Reading a nanobody interface on an excisionase-family protein

The surface covered by this nanobody is mostly helical, with some adjoining loops, and mixes hydrophobic side chains with arginines and glutamates. It belongs to the target, an excisionase-family DNA binding domain protein from Rhodothermus marinus. All structures and binding effects here are computed predictions, not measurements.

Target sequence: MLKAEKEQRLDPLLLTPREVCALLRIGRTTLWELRRRGLLRAVYVGRSPRFRREDVEQLVERLAVKSPIE

Starting nanobody: QVQLQESGGGLVQAGGSLRLSCAASRSAENIVIYNWYRQPPGMQRELVATIYTWGKTNYADSVKGRFTISRDRARNTVYLQMNSLKPEDTGVYYCNALQIDPITGGLISYWGQGTQVTVSS

Folding the sequences together gives this model.
């Protein structure tokens, strides 16, 4: 019970690389490319990269606004 | 190569309802955004509704409260439930799917052929 409540409060803030790939429906190579191009920035928990969920979602929203209709 | 096939269009009286479907090919598993667009007679194509892979939706002001976009991930199908239809909703409705381009980091866009919706007075 306590673990589930703590996990709920922490879960939506930071995503692992695997979770980002699942959310964006991409592979690890594509995630690396997004990072290399500066389109998505990692924050670190120790040596482990994490991604703010809001940043990931905003990336997609920004890309969608700039897409041509055709 | 994502292929999209719309269905569910037709002729309906004002006040009626239709549900459009957009079936996506198996290669569409990598789609991050689905949109419905419409093209009224003699007008440019306009965005109607958006659904993101995380479930957020957006709607054009003209359809808010009347239209609902939804996704069945298991069937790779996106729906547009259209209620309280008006003559001004008449047009060709297009399904549009966007995926992240692994080379550029931008979006690759795919379109269906469209389905006609005609709302009579």
């Amino acid at each position: 019970m306590l673990k589930a409540e703590k996990e709920q409060r922490l879960d939506p803030l930071l995503l692992t690389p695997r979770e980002v790939c699942a959310l964006l429906r991409i592979g690890r190579t594509t995630l690396w490319e997004l990072r290399r191009r500066g389109l998505l920035r990692a924050v670190y928990v120790g040596r482990s990269p994490r991604f703010r969920r809001e940043d990931v979602e905003q990336l997609v929203e920004r890309l969608a606004v700039k897409s041509p209709i055709e | 190569q994502v292929q999209l096939q719309e269905s569910g269009g037709g002729l309906v009286q004002a006040g009626g309802s239709l549900r459009l479907s957009c079936a996506a090919s198996r290669s569409a598993e990598n789609i991050v955004i689905y949109n419905w667009y419409r093209q009224p007679p003699g007008m440019q194509r306009e965005l109607v509704a958006t659904i993101y892979t995380w479930g957020k939706t957006n709607y054009a002001d003209s359809v808010k409260g009347r239209f609902t976009i939804s996704r069945d991930r298991a069937r790779n199908t996106v729906y547009l439930q259209m209620n309280s239809l008006k003559p001004e909703d008449t047009g060709v409705y297009y399904c549009n799917a966007l995926q992240i381009d692994p080379i550029t980091g931008g979006l690759i866009s795919y379109w269906g052929q469209g389905t006609q919706v005609t709302v009579s007075s």

Numbering runs sequentially along each chain, without an antibody scheme. Substitutions are always in the binder. Each mutant is built on and compared with the reference, the top-ranked design at that point, beginning with the starting nanobody.

What does W54Y/L107Y do? In CDR2, W54 lies against target L23, E57, V60 and E61, while L107 in CDR3 meets target L63 and A64. Predicted binding is greatly reduced, and no reliable complex emerges. Tyrosine may cover less surface than tryptophan and suit a hydrophobic patch less well than leucine.

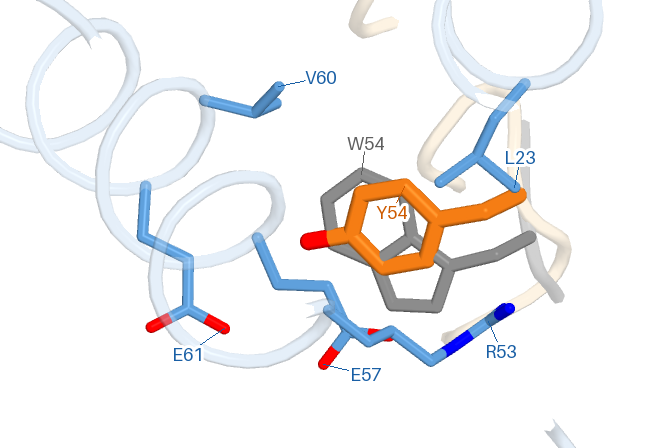
W54Y near target L23, E57, V60 and E61, with the old side chain gray, the new one orange and target residues blue. Dashes in these pictures mark polar contacts in a single prediction; the text goes by what most predictions agree on, which may be fewer bonds.

How does E29S/I103R/G105L fare? E29 in CDR1 and I103 in CDR3 make backbone hydrogen bonds with target R25 and R37 respectively, and G105 only grazes L34, R37, L39 and L63. Predicted binding is improved, and this mutant becomes the reference. L105 now nestles against target E33, L34, R37 and L39, and S29 keeps the bond to R25. R103 merely brushes R37, and binder P102 loosens from T30. Leucine plausibly fills space that glycine leaves empty, though the three substitutions share the credit.

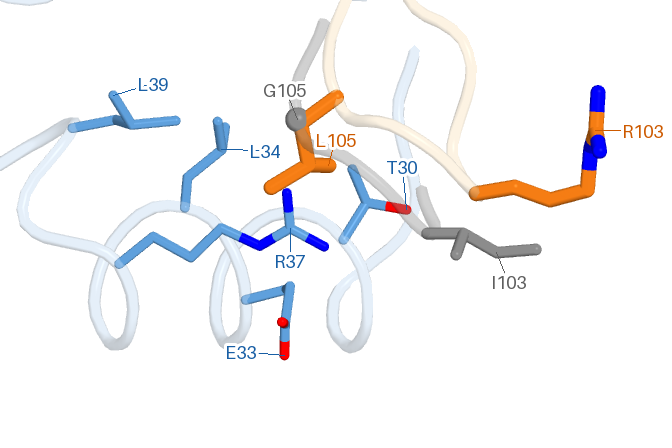
G105L and I103R beside target E33, L34, R37 and L39.

What follows from I100P/L105R? In CDR3, I100 rests on target L24 and I26, and L105 occupies the patch around L34. The mutant ranks far worse, with no dependable placement. Proline may distort the loop, and arginine would bring positive charge close to target R37.

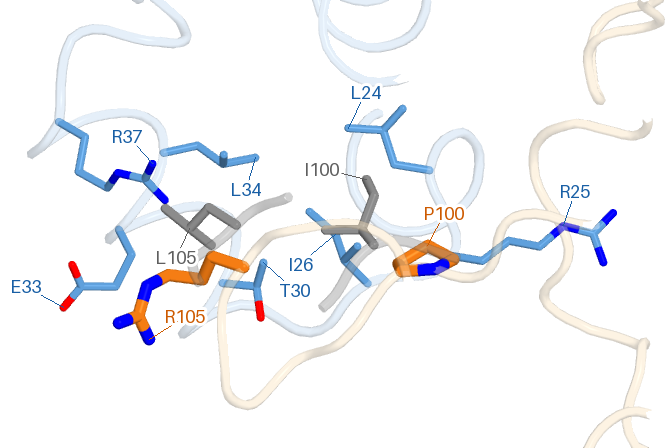
L105R and I100P with target L24, I26, L34 and R37.

And Y52D/L105F/S109W? Y52 in CDR2 leans on target V60 and E61, L105 sits by L34, and S109 in CDR3 skims I69. This mutant is much less likely to bind, by the model, which cannot place it with confidence. Aspartate could be repelled by E61, and either new ring could crowd the interface.

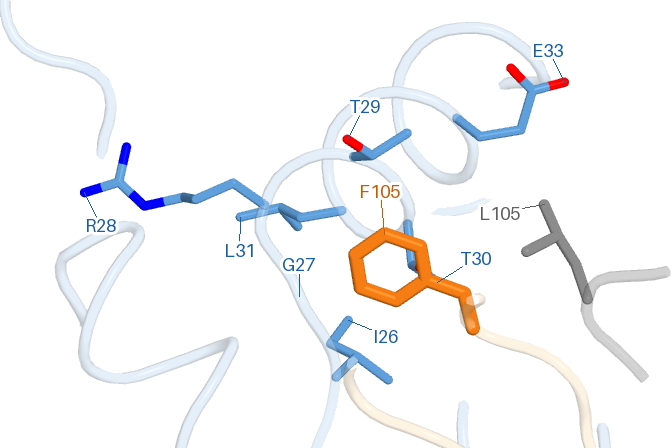
L105F laid onto the earlier design's pose, near target I26, T30 and E33.

What happens with Y52F/L105Y, at the residues facing target V60 and E61 and the L34 patch? It ranks worse. F52 keeps tyrosine's partners, while Y105 gains target T30 but loses L39, and binder W54 slips off E61. The ring at 105 may fit less snugly than leucine, although the missing hydroxyl at 52 could also matter.

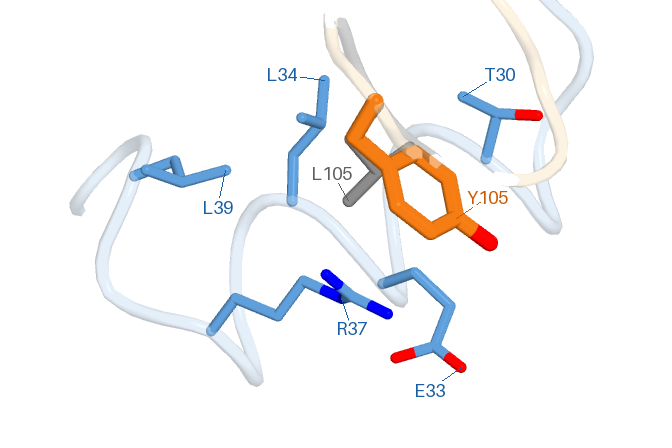
L105Y among target T30, E33, L34, R37 and L39.

Where does V32F/L105Q/S109R lead? V32 in CDR1 touches target L24 and V60, L105 meets L34 and L39, and S109 lies at the edge of I69. It underperforms badly in silico, leaving the binding position uncertain. Phenylalanine may be too large for valine's place, and glutamine too polar for leucine's.

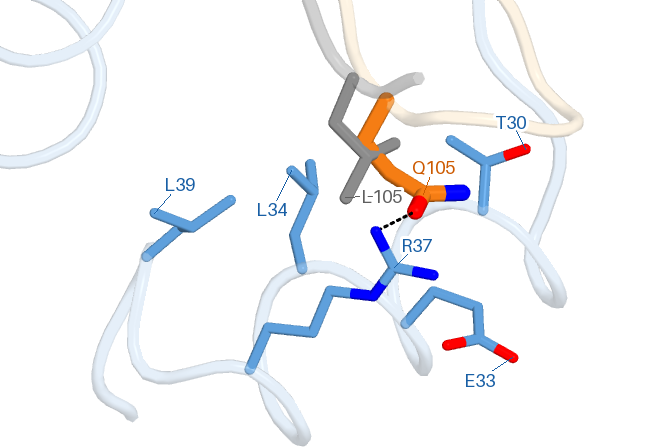
L105Q near target E33, L34, R37 and L39.

What is the effect of W54N/I100V? Here W54 covers target E57, V60 and E61, and I100 contacts L24 and I26. Predicted binding is sharply reduced, and no convincing arrangement appears. Both side chains shrink, so lost hydrophobic contact is a reasonable explanation.

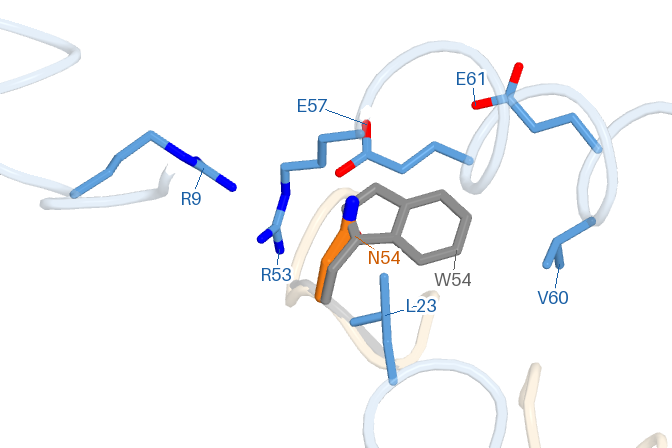
W54N laid onto the earlier design's pose, near target L23, E57, V60 and E61.

How about N30Y/I100W? N30 in CDR1 hardly reaches target R25, while I100 sits on L24 and I26. The modelled interface deteriorates greatly. Y30 lies against R25, and W100 keeps I26 but trades L24 for L34 and L63. Binder W54 exchanges E61 for L23, T53 leaves L23, and L98 reaches A64. The bulky rings may force a less favorable fit despite their new contacts.

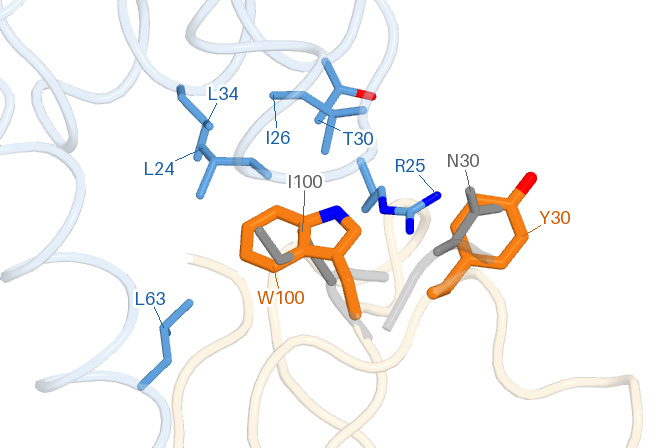
I100W and N30Y with target L24, R25, I26, L34 and L63.

What comes of I33L/W54D/K56H? I33 in CDR1 and W54 both touch target V60, and K56 in CDR2 forms a salt bridge with E61. The mutant ranks far worse and has no trustworthy docking position. Aspartate near target E57 and E61, together with a mostly neutral histidine replacing lysine, probably spoils the charge match.

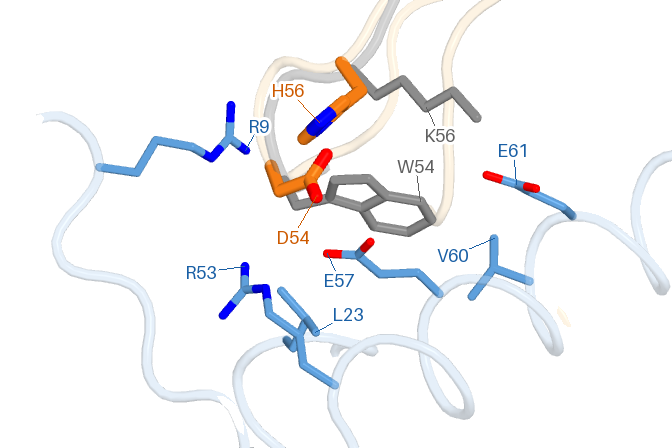
W54D and K56H laid onto the earlier design's pose, near target E57, V60 and E61.

How does P102N/L105D/S109F compare? In CDR3, P102 lightly touches target T30, L105 fills the L34 patch, and S109 brushes I69. By the model it is far less likely to bind, and its placement is unresolved. Aspartate would put a charge between hydrophobic residues and near target E33, while losing proline may loosen the loop.

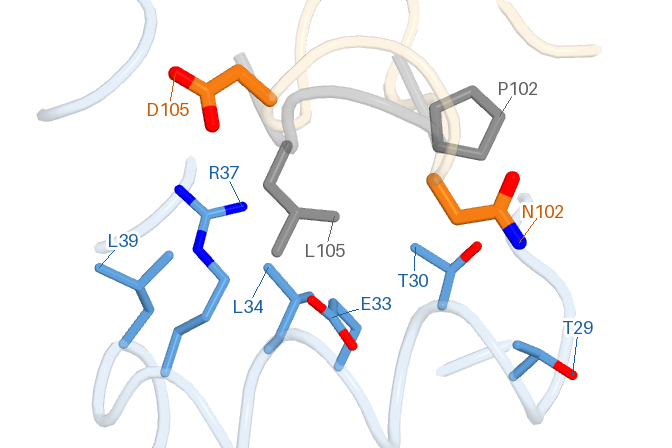
L105D and P102N near target T30, E33, L34 and R37.

What about N30D/T53Y/I100K? N30 grazes target R25, T53 in CDR2 contacts L23, and I100 meets L24 and I26. Predicted binding is greatly reduced, without a credible complex. Any attraction between aspartate and R25 may be outweighed by a lysine among hydrophobic residues or by crowding from tyrosine.

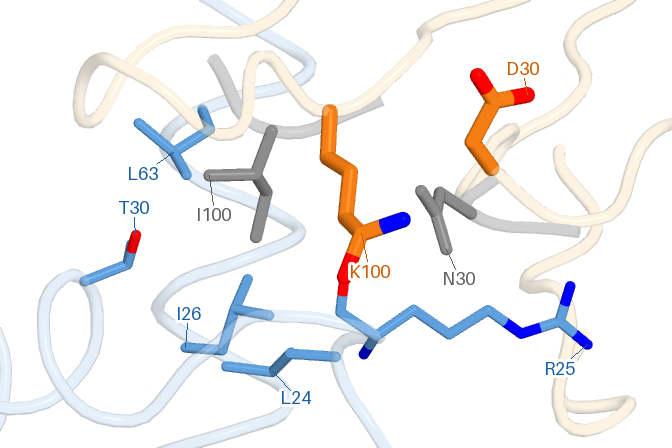
I100K and N30D beside target L24, R25 and I26.

What does S29W/L105W bring? S29 has a backbone hydrogen bond with target R25, and L105 lies by L34 and L39. The mutant ranks far worse. W29 lies against R25 and I26, W105 adds T30 to leucine's partners, and binder N30 and T53 gain hydrogen bonds to the target backbone. However, I100 loses both L24 and I26, suggesting that the added bulk displaces a more valuable contact.

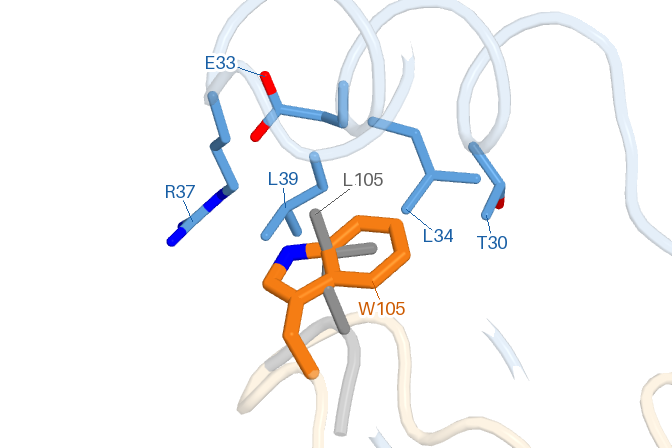
L105W among target T30, E33, L34, R37 and L39.

How does N30R/L98G turn out? N30 makes only slight contact with target R25, and L98 in CDR3 has no steady partner on the target. The mutant outperforms the reference in silico and replaces it. R30 hydrogen bonds to the backbone of R25, which may secure CDR1 despite their like charges. Binder V32 gains R25, W54 regains L23, and K56 settles against E61, while V32 and I33 leave V60 and T53 leaves L23. G98 has no steady contact either, so any contribution from it is probably indirect.

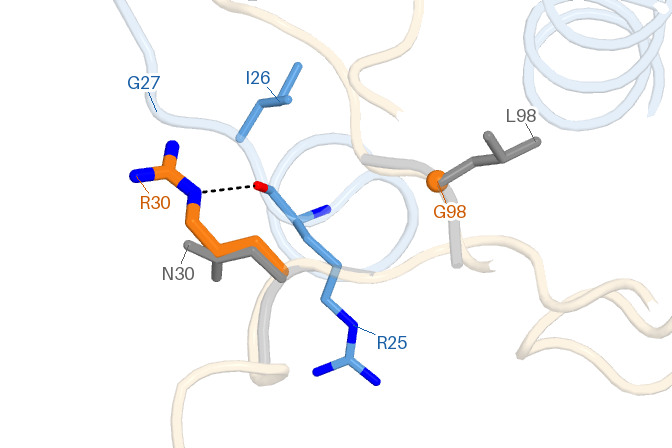
N30R and L98G, with target R25, I26 and G27.

What changes with Y52H/G106V? Y52 rests on target V60 and E61, and G106 in CDR3 skims L63. The modelled interface deteriorates, and the nanobody shifts position. H52 only brushes E61, while V106 reaches A64 and K66. Binder V32 and I33 return to V60 and W54 hydrogen bonds to E57, but K56 loses its salt bridge and L107 leaves L63. Those losses seem to outweigh the gains.

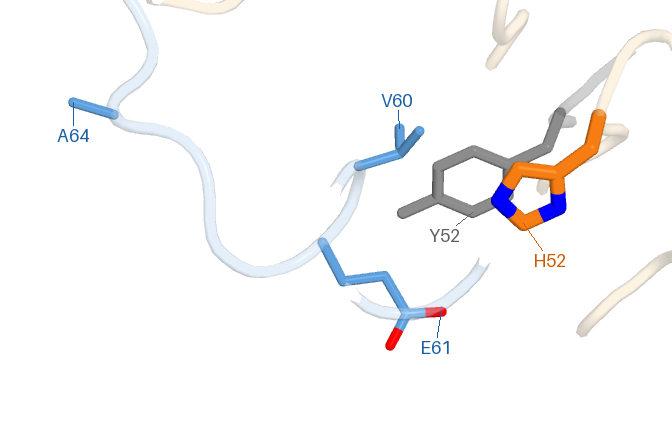
Y52H near target V60, E61 and A64.

And S29W/W54H? S29 now only grazes target R25, while W54 spans L23, E57 and V60. Predicted binding is much reduced. W29 makes a backbone hydrogen bond with R25, and binder V32 regains V60. H54 keeps E57 and hydrogen bonds to E61 but gives up L23 and V60. The new bonds apparently cannot replace tryptophan's hydrophobic coverage, though W29 may also carry a cost.

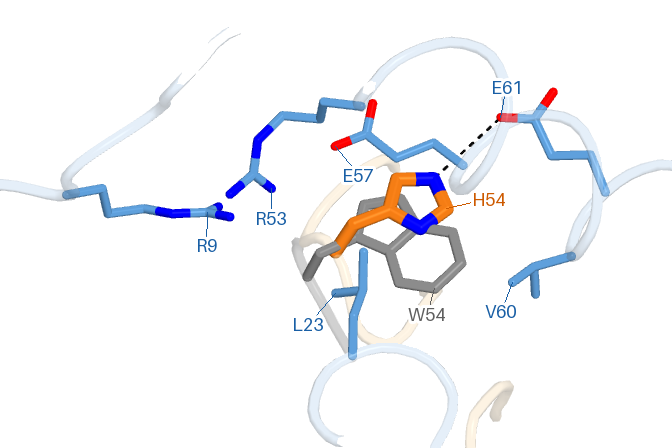
W54H with target L23, E57, V60 and E61.

What results from S29T/W54I/L105Q? S29 is at the fringe of target R25, W54 covers L23, E57 and V60, and L105 sits in the L34 patch. It ranks far worse, and the model settles on no reliable orientation. Isoleucine is hydrophobic but lacks tryptophan's broad face, and glutamine probably weakens the contact at 105.

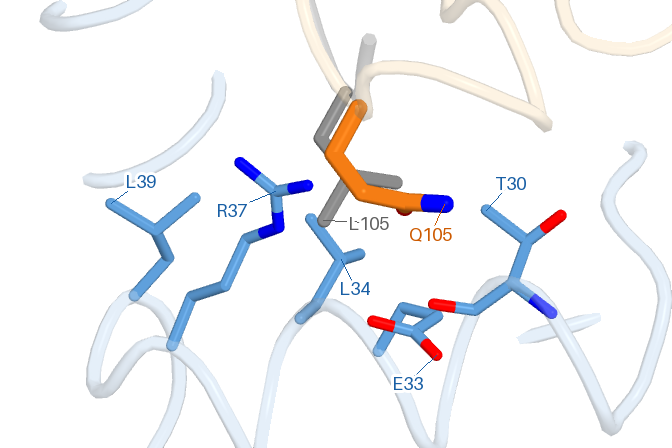
L105Q beside target E33, L34, R37 and L39.

How does R30H/K56H/I100P perform? R30 bonds to the backbone of target R25, K56 pairs with E61, and I100 touches L24, I26 and L63. The mutant is far less likely to bind, by the model, and its position remains unclear. The shorter histidines may fail to keep the polar links, while proline could reshape CDR3.

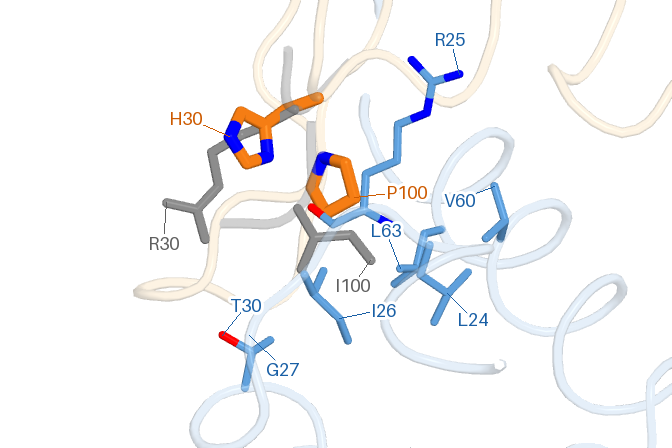
I100P and R30H near target L24, R25, I26 and L63.

What does R30W/I100D do to the bond with target R25 and the contact with L24, I26 and L63? It underperforms heavily in silico, with no well-defined complex. Tryptophan may not reproduce arginine's hydrogen bond, and aspartate would be costly to bury among hydrophobic side chains.

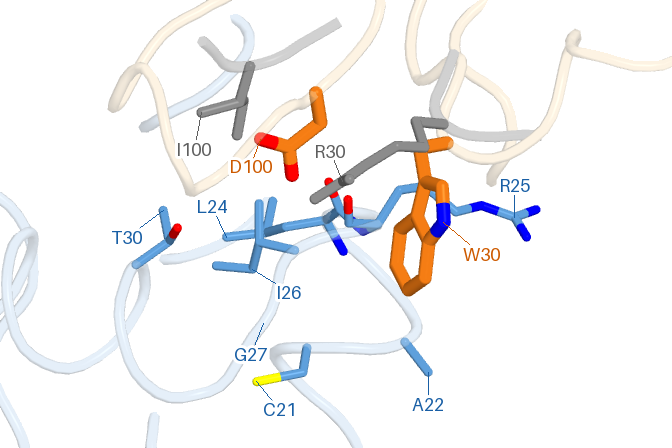
I100D and R30W laid onto the earlier design's pose, near target L24, R25 and I26.

The best design overall carries E29S/N30R/L98G/I103R/G105L. It ranks far better than the starting nanobody, and its predicted interface is moderately confident.

Final nanobody: QVQLQESGGGLVQAGGSLRLSCAASRSASRIVIYNWYRQPPGMQRELVATIYTWGKTNYADSVKGRFTISRDRARNTVYLQMNSLKPEDTGVYYCNAGQIDPRTLGLISYWGQGTQVTVSS

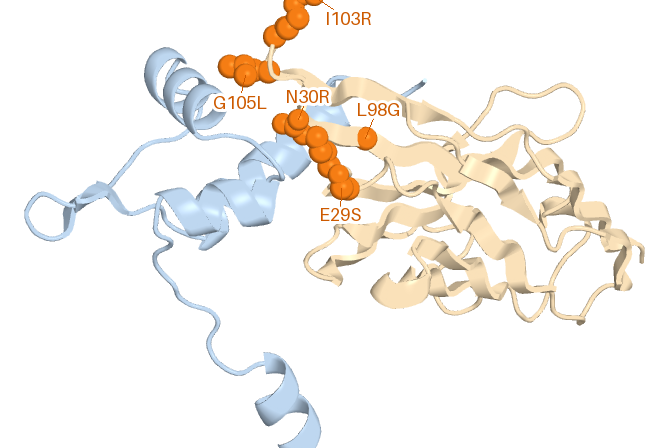
The whole final complex, with the target pale blue, the binder pale orange and side chains that differ from the start as orange spheres.

What does this target want from a binder? Every mutant combines substitutions, so preferences at single positions are inferences. The predictions favor medium-sized aliphatic side chains in CDR3: I100 against target L24, I26 and L63, L105 against E33, L34, R37 and L39, and L107 against L63 and A64. In CDR2 they favor broad aromatics, with W54 over target L23, E57 and V60 and Y52 over V60 and E61, plus the positive K56 to pair with E61. In CDR1 they favor a compact V32 by target L24 and R25, and R30 reaching the backbone of R25.

The predictions argue against charged, polar or bulky aromatic side chains at binder positions 100 and 105, against proline at 100, and against shrinking W54 or placing acids near target E57 and E61. They do not favor extra contacts that come at the expense of the existing hydrophobic fit or the salt bridge.